The target was the cell shape determination protein CcmA, from Betaproteobacteria.

Target sequence: MFKSQPNKQLGKSVENFETIIGASIRIDGNLLLRSSVRIDGLVNGNILQEDGCDATVAIAKGATVTGDIRATHVIVSGILQGNIFSSDRVELLETAFVSGDVTYGTLGMQVGAKLEGKLRQADSDVSGQTADHLIAQARHKSNAS

Starting minibinder sequence: SKYFYEITKLIKEIYELAKKDLNSPEFEEKLQAIAKKYGFEDIDIDEVNPVDDGTLYIKRLELKKPN

All structures and binding outcomes described here were predicted by computation, and none came from an experiment.

The first variant carried the binder mutation L56->Q, and computed binding went down. In the binder's fourth strand, L56 had formed a backbone hydrogen bond with target L119. Q56 kept that bond, but the binder shifted on the target and its T55 lost a hydrogen bond to target R120. The polar side chain may have changed how the strand was seated. The starting design remained the parent.

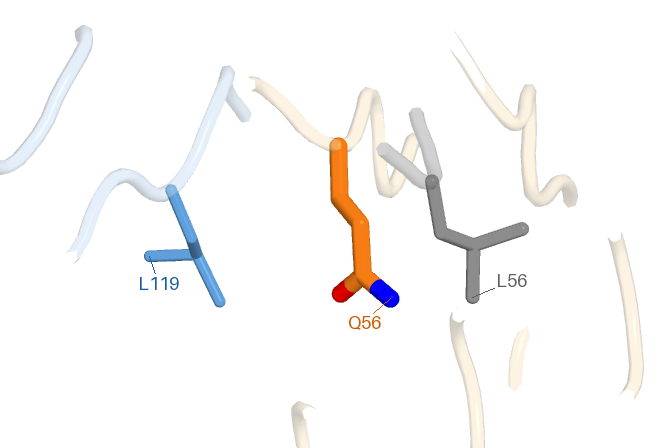
Binder L56->Q beside target L119, with the old side chain in gray, the new one in orange and the target in blue. Throughout, dashed lines are the polar contacts of just the one model drawn; the text follows the consensus of the predictions, so the two can differ.

With K59->G, also in the fourth strand, computed binding rose sharply. K59 had only grazed target L115 and E116, and G59 had just a marginal contact with E116. Elsewhere, binder Y3 gained a backbone hydrogen bond with target V111, while the bond from binder T55 to target R120 disappeared. Glycine tolerates backbone angles that other residues resist, so it may have let the binder settle more comfortably against the target. This variant became the parent.

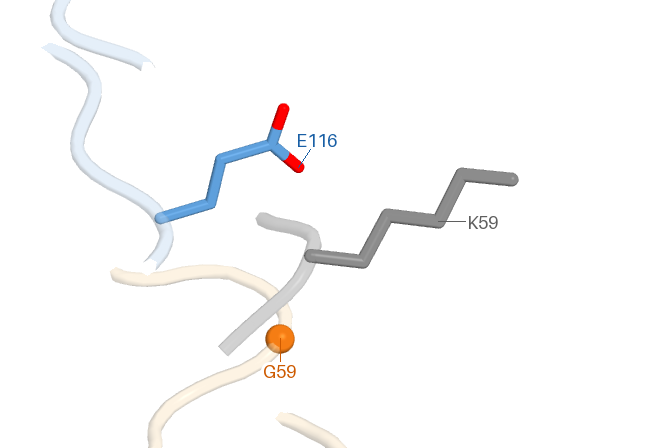
Binder K59->G next to target E116.

T8->N, in the binder's first helix, was disfavored by the calculation. T8 had hydrogen-bonded to the backbone of target L107 and rested against target Q121. N8 kept the bond, added another to the backbone of target G105, and leaned on target Y104 instead. Binder E62 gained contact with target G112, but the hydrogen bonds from binder Y3 to target V111 and from binder K12 to target Q121 were lost. The local gain apparently did not cover these losses.

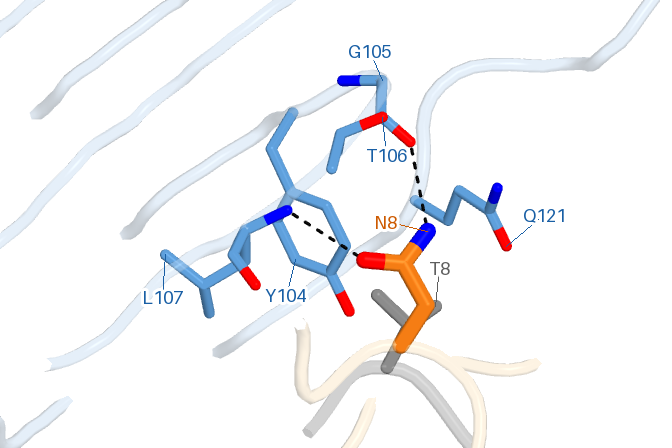
Binder T8->N among target Y104, G105, T106, L107 and Q121.

The mutation L56->F was expected to reduce affinity greatly. The backbone hydrogen bond with target L119 gave way to glancing contacts with target K118 and L119, and binder T55 came off K118. There were gains too: binder Y15 packed against target L119 and bonded to its backbone, and binder K65 met target V111. The bulky ring probably disturbed the strand pairing, which these new contacts could not replace.

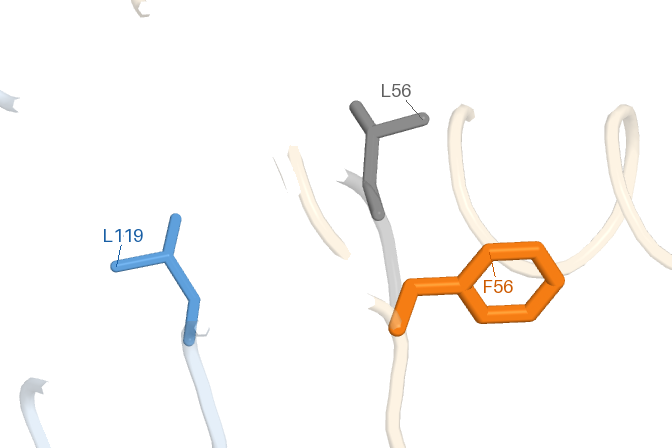
Binder L56->F near target L119.

Computed binding fell steeply with Y3->S, in the loop near the binder's N terminus. S3 made the same backbone hydrogen bond with target V111 as Y3 had, so the contacts did not explain the drop. The parent kept its tyrosine.

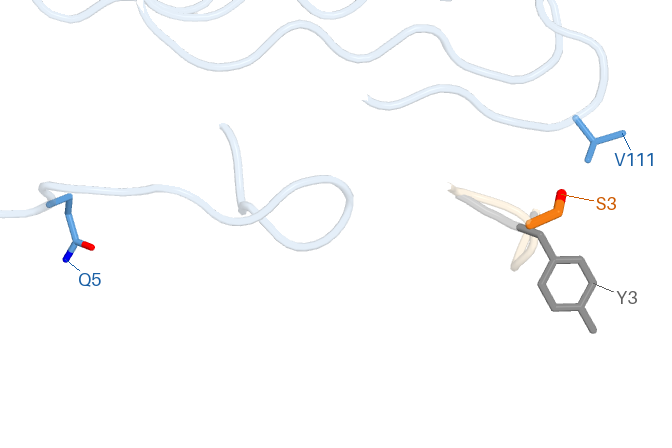
Binder Y3->S with target Q5 and V111.

L61->D, in the fourth strand, was strongly disfavored by the calculation. L61 had packed against target M109 and L115 and shared a backbone hydrogen bond with L115. With aspartate there, the binder could not be placed reliably on the target. A likely cause was the cost of stripping water from a charged group to set it against two nonpolar side chains.

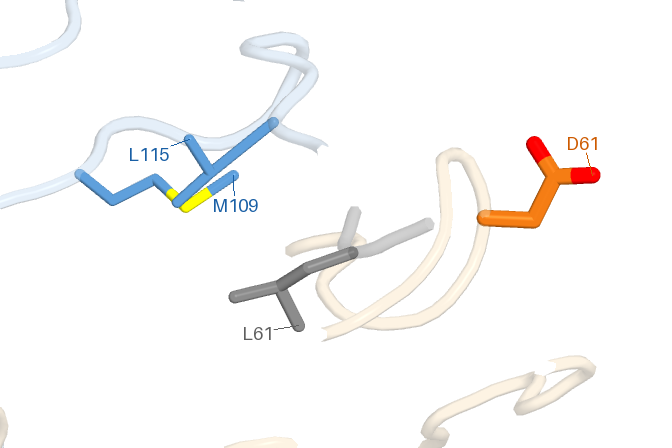
Binder L61->D, overlaid on the parent's pose, with target M109 and L115.

At the neighboring strand position, E62->N sent computed binding far down. E62 had lain against target K114, whereas N62 found no lasting contact. Binder Y3 lost its bond with target V111 and binder F4 lost contact with target G108, although binder T55 regained its bond to target R120. Glutamate's length and negative charge both plausibly suited the lysine, and this mutation removed them together.

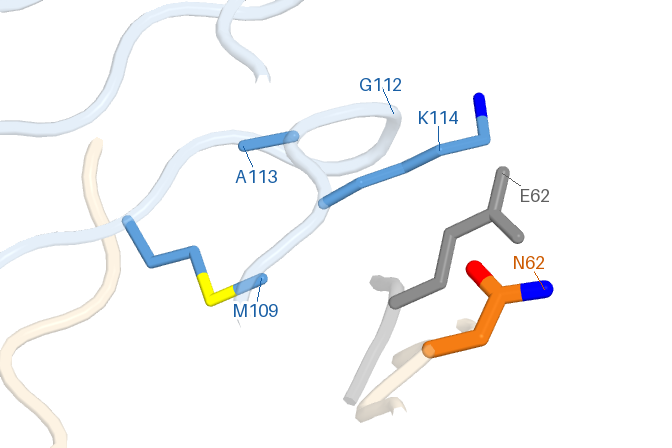
Binder E62->N near target M109, G112, A113 and K114.

The variant with K65->L, in the binder's C-terminal loop, was expected to have much lower affinity. Leucine packed against target V111, which K65 had only brushed, but the backbone bond between binder Y3 and V111 was lost. The new nonpolar contact may have come at the expense of the N-terminal segment's pairing with the same target residue.

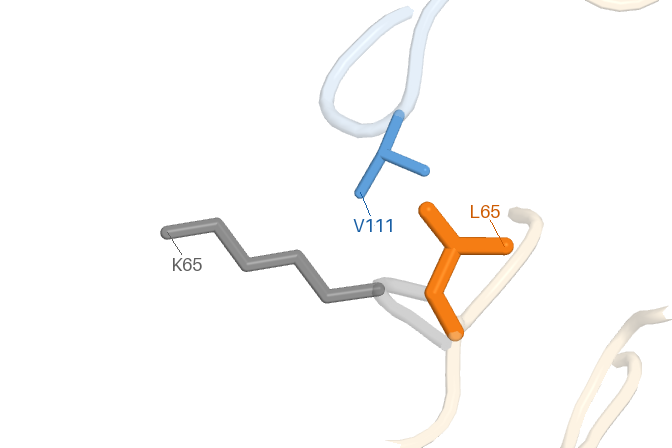
Binder K65->L beside target V111, with the parent overlaid on the variant's pose.

The calculation heavily disfavored E62->A. The contact with target K114 was replaced by faint ones with target M109 and A113, and binder Y3 again lost its bond with target V111. Like asparagine, alanine seemed unable to stand in for the long acidic side chain.

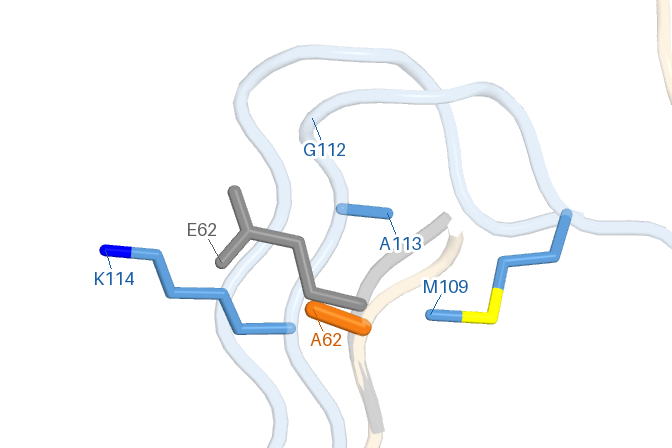
Binder E62->A with target M109, G112, A113 and K114.

E6->Y, in the binder's first strand, lowered computed binding. E6 had rested on T106 in a target strand, while Y6 lay against target Q9 instead. The bond from binder Y3 to target V111 was also lost. The ring may have traded a contact that supported the strand pairing for a less useful one.

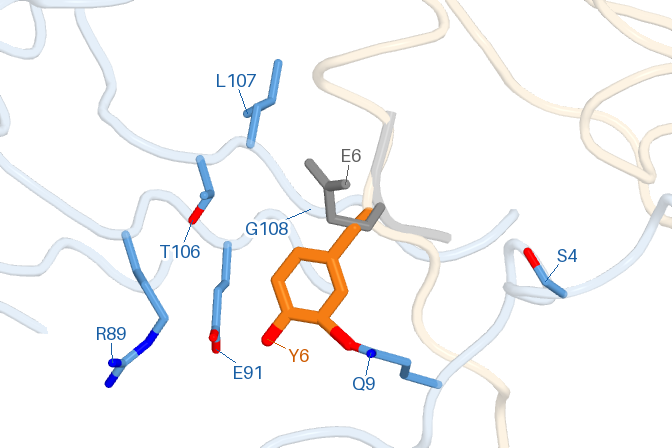
Binder E6->Y amid target residues including Q9, E91, T106 and G108.

K12->T, in the first helix, was expected to reduce affinity. K12 had hydrogen-bonded to target Q121, which T12 scarcely reached. Threonine can form hydrogen bonds, but it was probably too short to make this one, and it is also less suited to a helix than lysine.

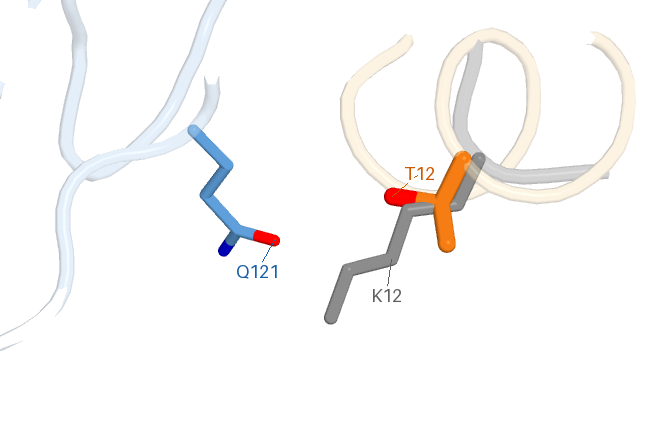
Binder K12->T next to target Q121.

Computed binding went down with Y57->I, in the fourth strand. Y57 had covered target G117 and K118, and I57 retained only K118. Neighboring binder I58 gained contacts with target L115 and E116, evidently without making up the difference. Glycine leaves the backbone exposed, and a flat aromatic ring may have covered that surface better than a branched side chain could.

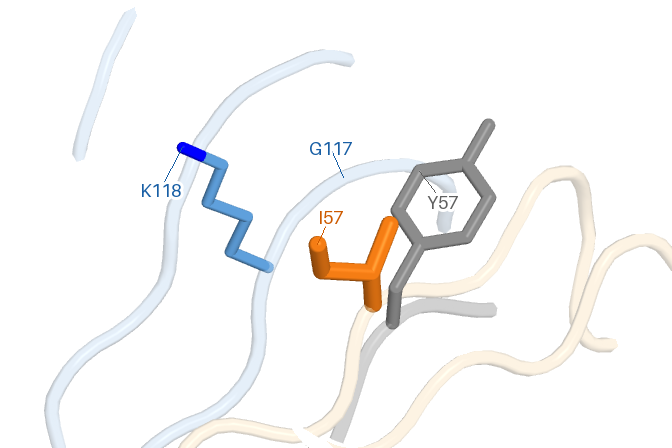
Binder Y57->I against target G117 and K118.

For E62->D, the calculation predicted a large loss of affinity. D62 held no stable contact in place of the one with target K114, and the bond from binder Y3 to target V111 was lost. Because aspartate kept the negative charge, charge alone appeared insufficient. Asparagine, alanine and aspartate are all shorter than glutamate, which pointed to reach as their shared shortcoming.

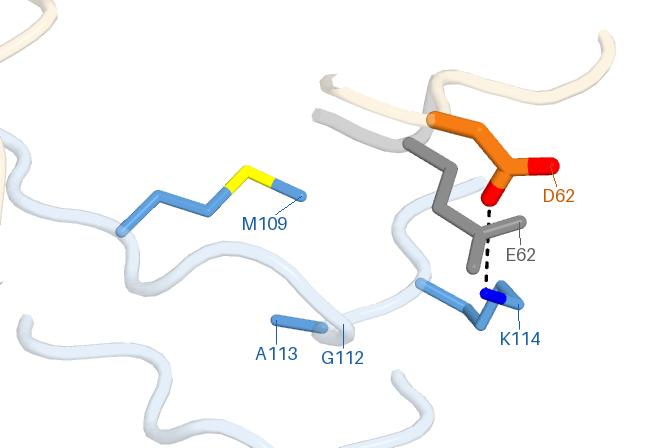
Binder E62->D alongside target M109, G112, A113 and K114.

K64->G, in the C-terminal loop, brought computed binding down sharply. Both residues made only a marginal contact with target V111, but the variant lacked the backbone bond between binder Y3 and V111. The contacts at position 64 did not account for so large an effect, though glycine may have loosened the loop.

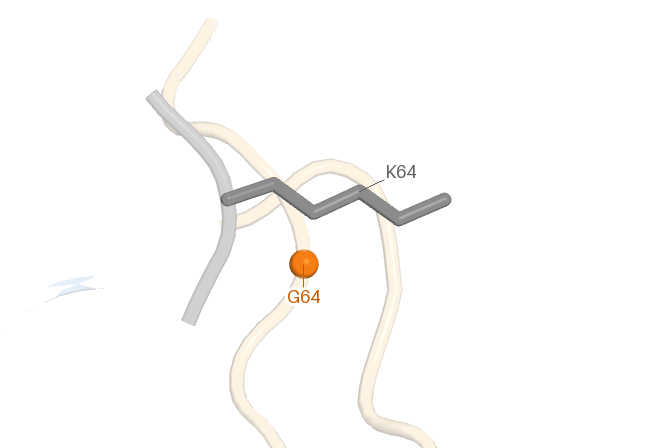
Close-up of binder K64->G, with no target residue near enough to be drawn.

The mutation L61->E was expected to reduce affinity severely. Where leucine had packed against target M109 and L115, glutamate left the binder without a dependable predicted placement. Its extra length over aspartate brought no rescue, consistent with this nonpolar patch rejecting a negative charge.

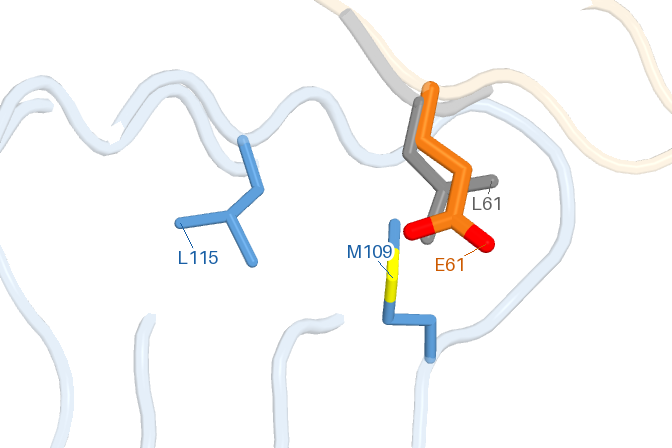
Binder L61->E, overlaid on the parent's pose, with target M109 and L115.

I11->V, in the first helix, was disfavored by the calculation. Both side chains packed against target L119, so no lost contact explained the result. Valine is one carbon smaller and may simply have filled the space less completely.

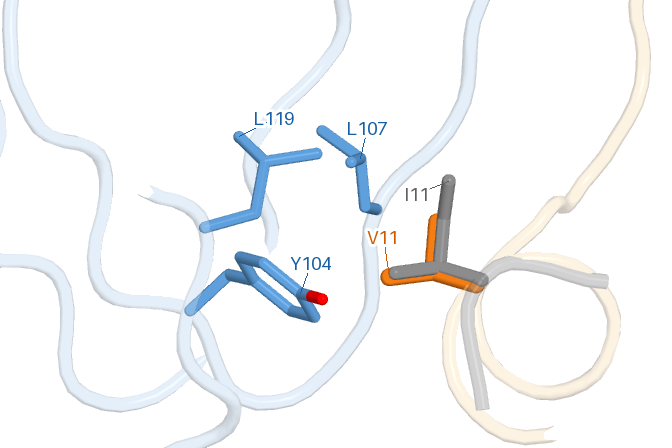
Binder I11->V among target Y104, L107 and L119.

I58->V, in the fourth strand, was favored by the calculation. V58 kept the backbone hydrogen bond with target G117 and packed against target L119, a contact that I58 had made in the starting design but not in the parent. Binder Y3 also gained packing against target V111, as did binder K12 against target Q121. The smaller side chain, still branched and well suited to a strand, may have allowed a closer fit. This variant, carrying K59->G as well, became the parent.

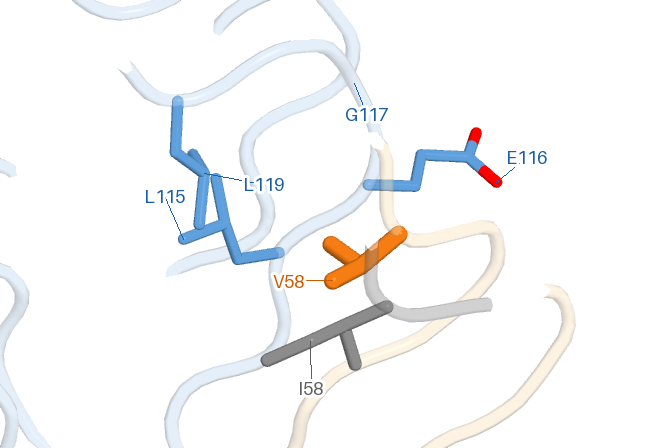
Binder I58->V with target L115, E116, G117 and L119.

L61->D was tried again on this parent, and computed binding dropped steeply. L61 had still packed against target M109 and L115 and bonded to the backbone of L115, while the variant once more had no reliable placement. Valine at binder position 58 evidently did not make an acidic residue tolerable here.

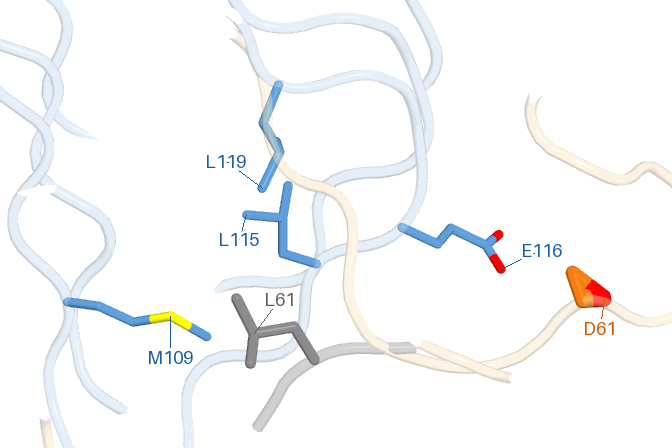
Binder L61->D, overlaid on the parent's pose, with target M109, L115, E116 and L119.

The best design overall combined K59->G and I58->V. Its computed binding was far above that of the starting design, and its interface was predicted with confidence.

Final sequence: SKYFYEITKLIKEIYELAKKDLNSPEFEEKLQAIAKKYGFEDIDIDEVNPVDDGTLYVGRLELKKPN

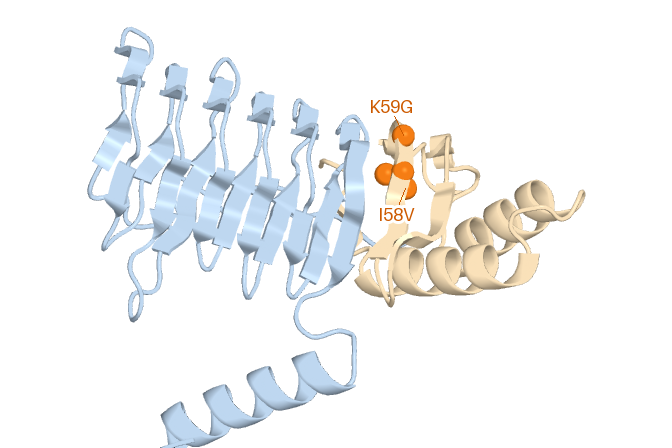
The whole final complex, with the target in pale blue, the binder in pale orange and the side chains that differ from the start as orange spheres.

The predictions favored a binder that paired its backbone with two stretches of CcmA. Binder Y3, Y5 and I7 bonded with target V111, M109 and L107, while binder L56, V58 and L61 bonded with target L119, G117 and L115. Nonpolar side chains accompanied this pairing: leucine at binder position 61 against target M109 and L115, isoleucine at 11 and the smaller valine at 58 against target L119, and an aromatic ring at 57 over target G117 and K118. Binder F4, I7 and L63 also packed around target M109, although they were never varied.

Elsewhere in the binder, the calculation preferred glycine at 59, tyrosine at 3, leucine at 56 and threonine at 8, which bonded to the backbone of target L107. It also favored long polar side chains, with binder E62 reaching target K114 and binder K12 reaching target Q121. The changes to avoid were an acidic residue at 61, a shorter side chain at 3, 11, 12 or 62, glutamine or phenylalanine at 56, tyrosine at 6, glycine at 64 and leucine at 65. Added contacts did not raise computed binding in any variant that also gave up a backbone pairing with the target.